# Substitutions in a minibinder against RelE

The target is the addiction module toxin RelE from Gammaproteobacteria.

Target sequence: MRVFITDDFAKFMSKTLLSNADIMQVAAEVNSGLFDADLGGVLKKRIGAKGISKRDANRSIIALKRDDRIYFIDGWRKADVSKTGKEIPDKLLDAYRLVGRSLLAANEQQIQKDIQAGLLIEVGSER

Starting binder sequence: MAKKVKISKSEAKLLVSAVEAIKKGIFISPKMEGYYERYLKQFKKEYGVEDMTLEELLKFVKENQ

Predicted structure:
Amino acid sequence: MRVFITDDFAKFMSKTLLSNADIMQVAAEVNSGLFDADLGGVLKKRIGAKGISKRDANRSIIALKRDDRIYFIDGWRKADVSKTGKEIPDKLLDAYRLVGRSLLAANEQQIQKDIQAGLLIEVGSER
Amino acid sequence: MAKKVKISKSEAKLLVSAVEAIKKGIFISPKMEGYYERYLKQFKKEYGVEDMTLEELLKFVKENQ
Repeated sequence: MRVFITDDFAKFMSKTLLSNADIMQVAAEVNSGLFDADLGGVLKKRIGAKGISKRDANRSIIALKRDDRIYFIDGWRKADVSKTGKEIPDKLLDAYRLVGRSLLAANEQQIQKDIQAGLLIEVGSER
Repeated sequence: MAKKVKISKSEAKLLVSAVEAIKKGIFISPKMEGYYERYLKQFKKEYGVEDMTLEELLKFVKENQ
């Protein structure tokens, strides 16, 4: 299993104090089919965390899966979502699906170019 | 020559969203622009329309839904 995160997701991890180990566990769950919704090829999953208030523990992430590759492309705390309207507005969902189409179609050469450009980070391959 | 294949509503919506984001320069984040460009290139290759402009792509999608 290979795990990748976008630059935006890395910022979300830093903001919400998610470790690489936390994300590897979430990836294993997604890889085994444990997620809350399939939104047209993009997977939504809620994440809980021990020792964090229920208010701050309600986080959601957008994942992609193809074969043995798991990508995390964005995440948010539920408390940061507008109280009026959808949690994922239609235009935002279209953007996630579009990015997903591009990422899942990438061959290894393109993945390495994305990593070199700082668009992606492979989790667990760094020393 | 363009392929005569009906484009689903969901594919048409994604294509329109990609074209509009690129024309307006509005993305989820600045680094996501490359993924939109890559989507358009893949779409053009799949439908055999590599020489179309963004406006021609919008027309192509509307006419082949």

All structures and outcomes here are computed predictions, and none has been confirmed by experiment.

## 1. L14→E

L14→E makes a far poorer predicted binder than the starting design, which serves as the reference. In the binder's first helix, L14 rests against target D94 and R97, whereas the variant has no reliable placement on the target. Glutamate probably removes useful nonpolar surface while bringing a negative charge close to D94.

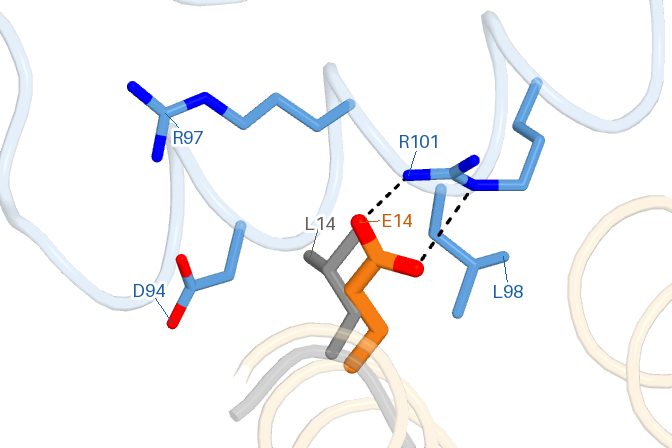
L14→E near target D94, R97, L98 and R101, with the old side chain in gray, the new one in orange and target residues in blue. The close-ups each come from a single predicted structure, whose polar contacts are dashed; the discussion ignores those that don't recur across predictions.

## 2. Y35→K

With Y35→K, predicted binding is much weaker. Y35, in the binder's second helix, lies against target V99, S102, L103 and L119, and its backbone hydrogen-bonds to S102. The lysine variant finds no convincing binding mode, plausibly because this largely hydrophobic patch accommodates a charge poorly.

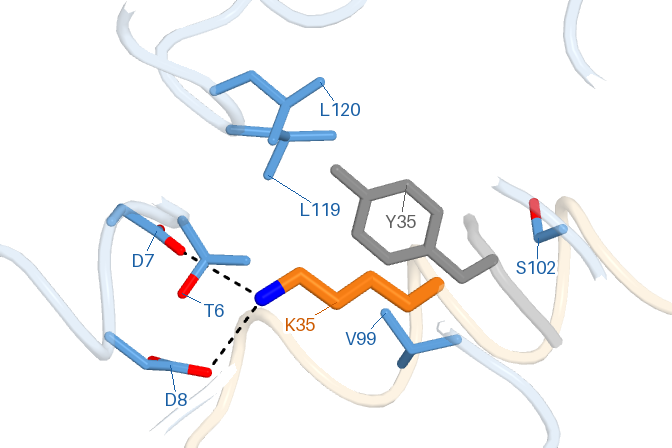
Y35→K with target T6, D7, D8, V99, S102, L119 and L120.

## 3. K13→E

K13→E leaves the modelled interface about as good as before. The first-helix lysine forms a salt bridge with target D94, while glutamate makes no lasting contact. Since even reversing the charge has little effect, this bridge appears dispensable.

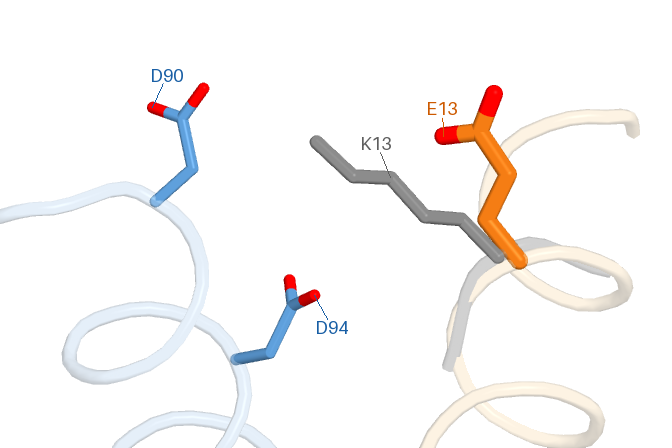
K13→E beside target D90 and D94.

## 4. L14→Y

The modelled interface deteriorates sharply with L14→Y. In place of leucine's packing against target D94 and R97, there is no dependable arrangement of the two chains. Tyrosine is uncharged, so charge alone cannot explain this position's sensitivity; its bulky ring and polar hydroxyl may not fit.

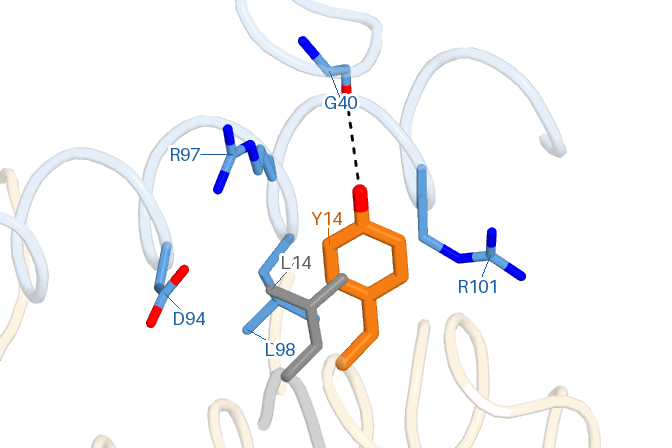
L14→Y among target G40, D94, R97, L98 and R101.

## 5. I28→E

I28→E is a poorer predicted binder. From the loop between the first two helices, I28 touches target L92 and A95, and with glutamate the binder's placement becomes uncertain. These nonpolar neighbours offer a carboxylate nothing to pair with, which likely explains the loss.

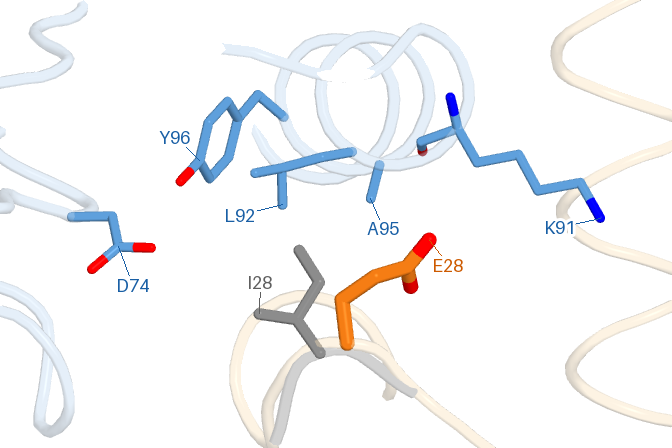
I28→E, with the variant overlaid on the earlier design's pose, near target D74, K91, L92, A95 and Y96.

## 6. M32→K

Predicted binding is stronger with M32→K. Methionine in the second helix packs against target V99, whereas lysine forms salt bridges with target D7 and D8. The neighbouring binder residue K31 gives up its packing and salt bridge with D7. Position 32 seems well placed to serve both aspartates, enough to outweigh that loss. This variant becomes the reference.

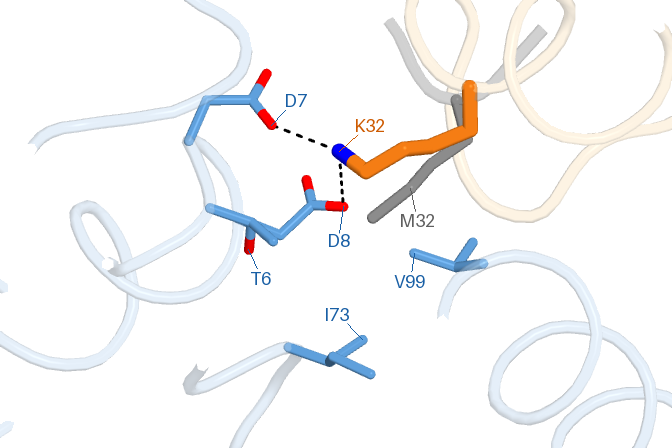
M32→K with target T6, D7, D8, I73 and V99.

## 7. R38→L

R38→L gives a much poorer predicted binder. The second-helix arginine forms a salt bridge with target D114, lies against Q110 and hydrogen-bonds to the backbone of S102. Leucine can supply neither the charge nor the hydrogen bond, which may be why the variant has no well-defined position on the target.

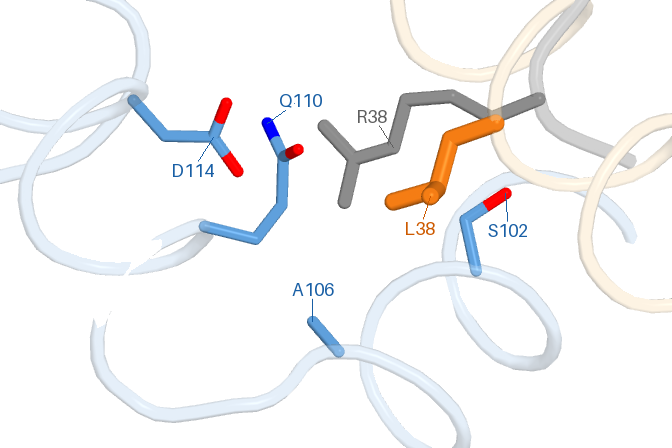
R38→L near target S102, A106, Q110 and D114.

## 8. R38→N

Predicted binding also falls steeply with R38→N. Asparagine keeps no steady hold on the target in place of arginine's contacts with S102, Q110 and D114. The backbones of binder Y35 and Y39 also lose their hydrogen bonds to S102. Polarity alone is evidently insufficient: taken with leucine, this suggests a need for arginine's reach and positive charge.

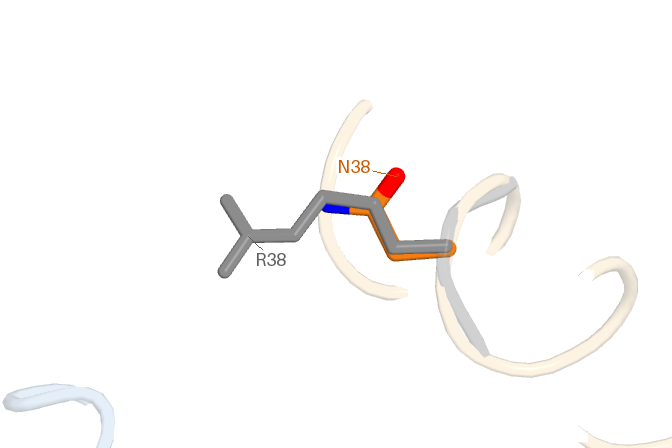
R38→N, with the old binder overlaid on the new pose and no target residue close enough to draw.

## 9. Q42→L

The modelled interface improves with Q42→L. Further along the second helix, both the old and new side chains pack against target A105, so the partner is unchanged. Leucine is presumably a better match for alanine's methyl group than a polar amide is, and it also favors a helix. The reference now carries M32→K/Q42→L.

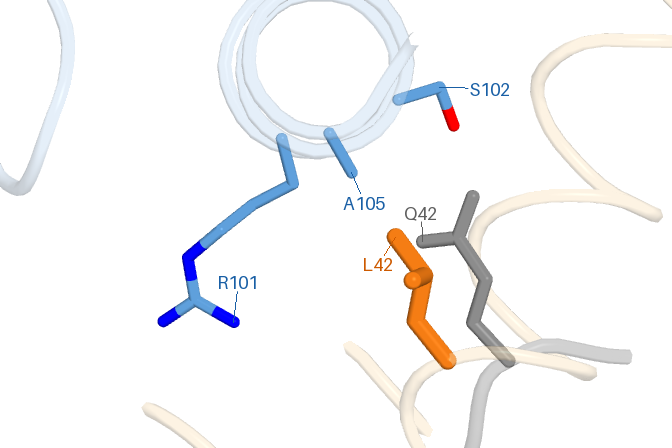
Q42→L beside target R101, S102 and A105.

## 10. I28→P

I28→P weakens predicted binding. In the current reference, the loop isoleucine covers target L92, A95 and Y96, but proline only grazes A95. Binder K31 regains its salt bridge with target D7, while binder K13 stops packing on D94 and binder Y35 loses its contacts with D114. Like glutamate, proline probably covers the hydrophobic patch poorly, and it may also constrain the loop.

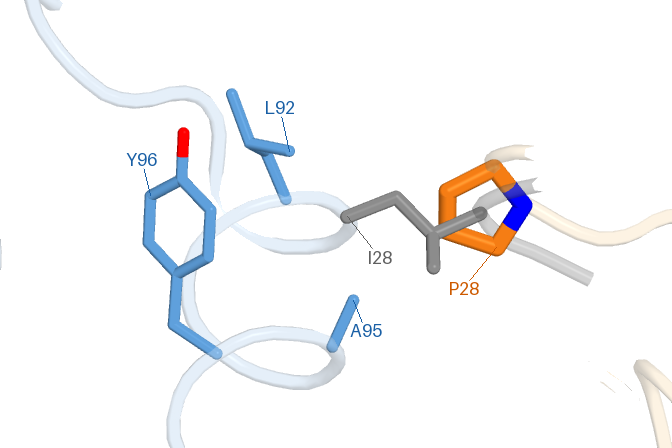
I28→P against target L92, A95 and Y96.

## 11. K13→N

Predicted binding is essentially unchanged by K13→N. Lysine packs against target D94 and forms a salt bridge with it, while asparagine hardly reaches it. This agrees with the glutamate variant: position 13 seems to contribute little, and the reference keeps its lysine.

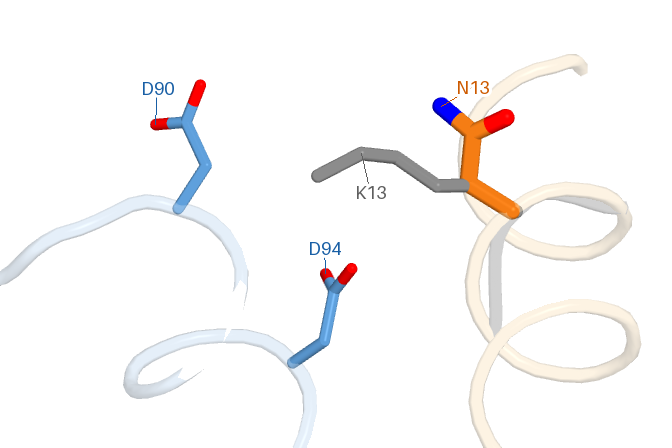
K13→N near target D90 and D94.

## 12. Y35→V

Y35→V is a far poorer predicted binder. Tyrosine here contacts target V99, S102, L103, D114 and L119, with a hydrogen bond to D114. Valine retains only the packing on V99 and the backbone hydrogen bond to S102. Elsewhere, binder K32 gains contact with target V99, and binder I28 loses target L92. Although hydrophobic, valine appears too short to span the patch, and its branching near the backbone is less suited to a helix.

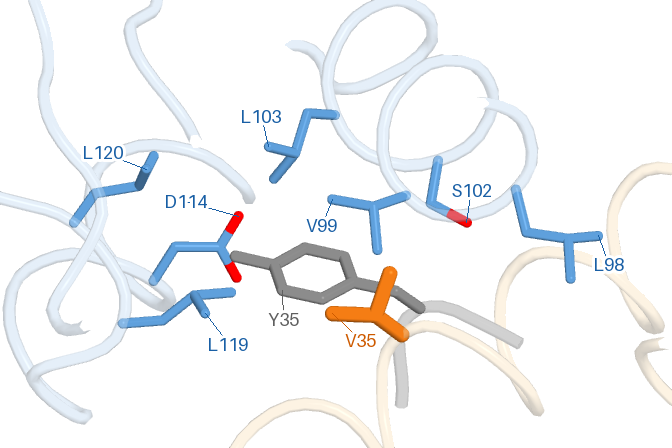
Y35→V among target L98, V99, S102, L103, D114, L119 and L120.

## 13. L14→H

With L14→H, the modelled interface deteriorates greatly. Leucine sits against target D94, R97 and L98 in the reference. The variant binds in a different orientation in the model, with histidine hydrogen-bonding to target S102 and touching Q110. These new contacts probably reflect displacement from a site that does not suit a polar ring.

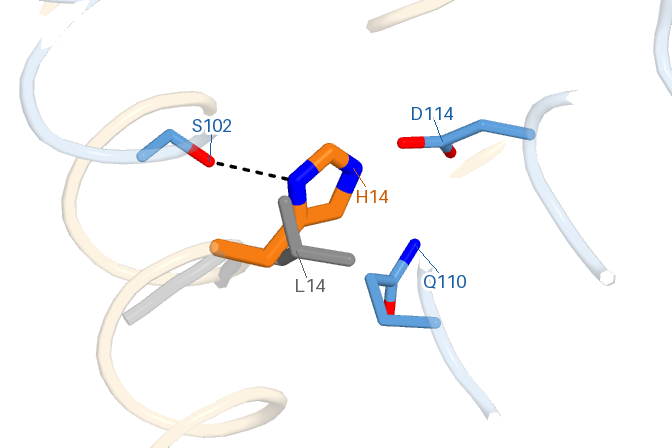
L14→H, with the old binder overlaid on the new pose, near target S102, Q110 and D114.

## 14. L14→R

Predicted binding is far weaker with L14→R. Leucine's contacts with target D94, R97 and L98 give way to an unresolved placement. Arginine could in principle pair with D94, but it would also crowd the positively charged R97. Acidic, basic and aromatic replacements all fare badly, suggesting that the site prefers a compact, nonpolar side chain.

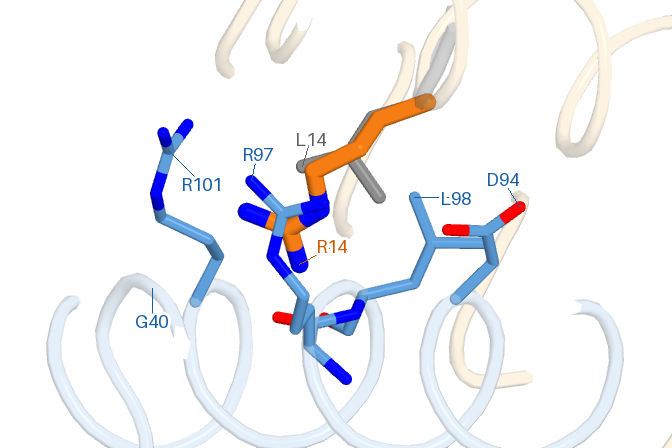
L14→R, with the variant overlaid on the earlier design's pose, near target G40, D94, R97, L98 and R101.

## 15. A18→S

A18→S makes a poorer predicted binder. One helical turn beyond position 14, alanine packs against target L98, which serine only brushes. The added hydroxyl is likely unwelcome beside leucine, and serine's lower helix propensity may contribute.

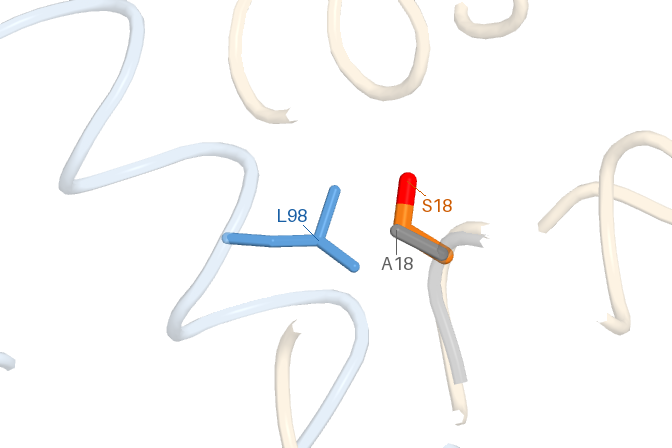
A18→S next to target L98.

## 16. K31→M

The modelled interface is much worse with K31→M. Lysine, early in the second helix, packs against target L119; methionine keeps that contact and adds one with target D7. Binder Y35, however, loses its hydrogen bond to D114 and its packing on D114 and L119. The local contacts do not readily explain so large a drop, though a shift around Y35 or the loss of positive charge near D7 may play a part.

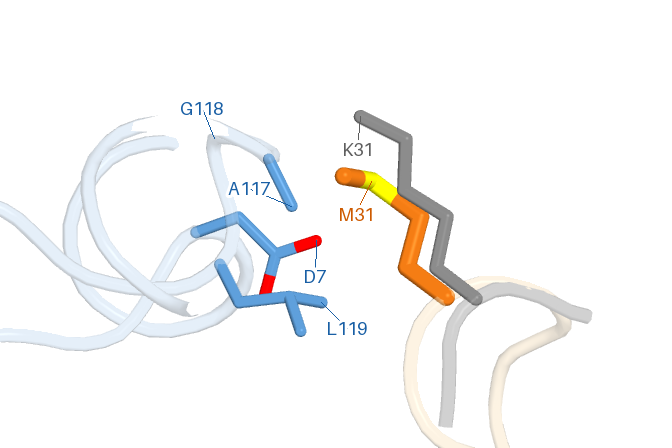
K31→M with target D7, A117, G118 and L119.

## 17. Y35→L

Y35→L is a better predicted binder. Leucine preserves tyrosine's packing on target V99, S102, L103 and L119 and the backbone hydrogen bond to S102, while giving up the contacts with D114. Binder K31 gains packing on target D7 and G118, binder K32 gains a hydrogen bond to target T6, and binder S17 loses its hydrogen bond to target D94.

Alongside lysine and valine, this suggests that position 35 needs an uncharged side chain long enough to cover the hydrophobic patch, with no requirement for a ring or hydroxyl. The substitution is carried forward.

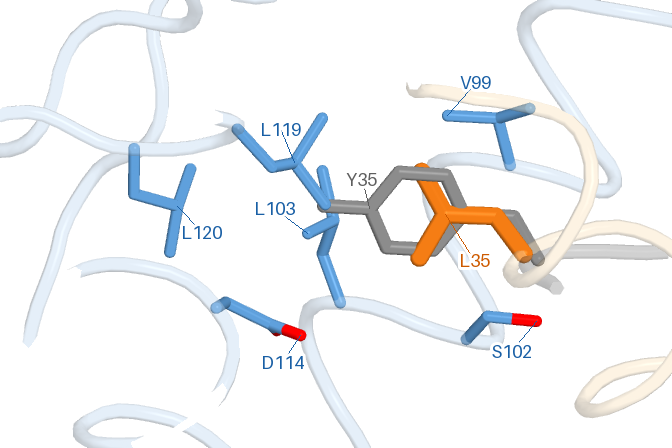
Y35→L among target V99, S102, L103, D114, L119 and L120.

## The final design

The best design carries M32→K/Y35→L/Q42→L, all in the second helix. Its predicted binding is far stronger than that of the starting design, and its interface is modelled with confidence.

Final binder sequence: MAKKVKISKSEAKLLVSAVEAIKKGIFISPKKEGLYERYLKLFKKEYGVEDMTLEELLKFVKENQ

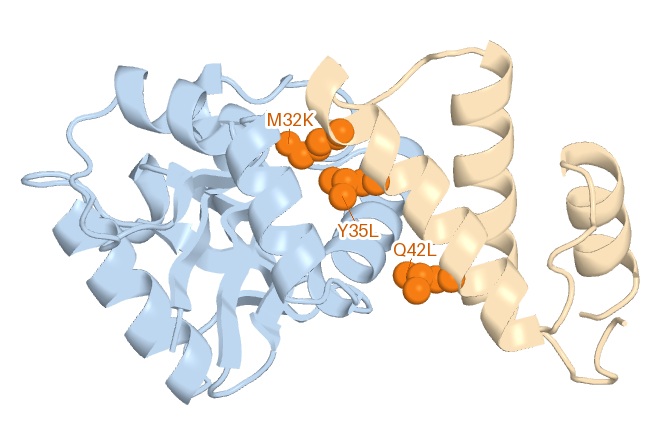
The whole final complex, with the target in pale blue, the binder in pale orange and side chains that differ from the start as orange spheres.

## What this target wants from a binder

The predictions favor well-fitted nonpolar side chains along the target's helical surface from L92 to A105. On the binder, these are leucine at 14 against target D94 and R97, alanine at 18 near L98, isoleucine at 28 on L92, A95 and Y96, leucine at 35 across V99, L103 and L119, and leucine at 42 on A105. Binder Y36 and Y39 also pack around target L98, although neither is varied here.

Beside this surface, the predictions favor long, positively charged side chains: lysine at 32 for target D7 and D8, and arginine at 38 for target D114 and the backbone of S102. Lysine is also preferred to methionine at 31. The salt bridge from binder position 13 to target D94 appears optional.

The models disfavor charges or rings at 14, serine at 18, glutamate or proline at 28, a charged or short side chain at 35, and shorter, neutral residues at 38.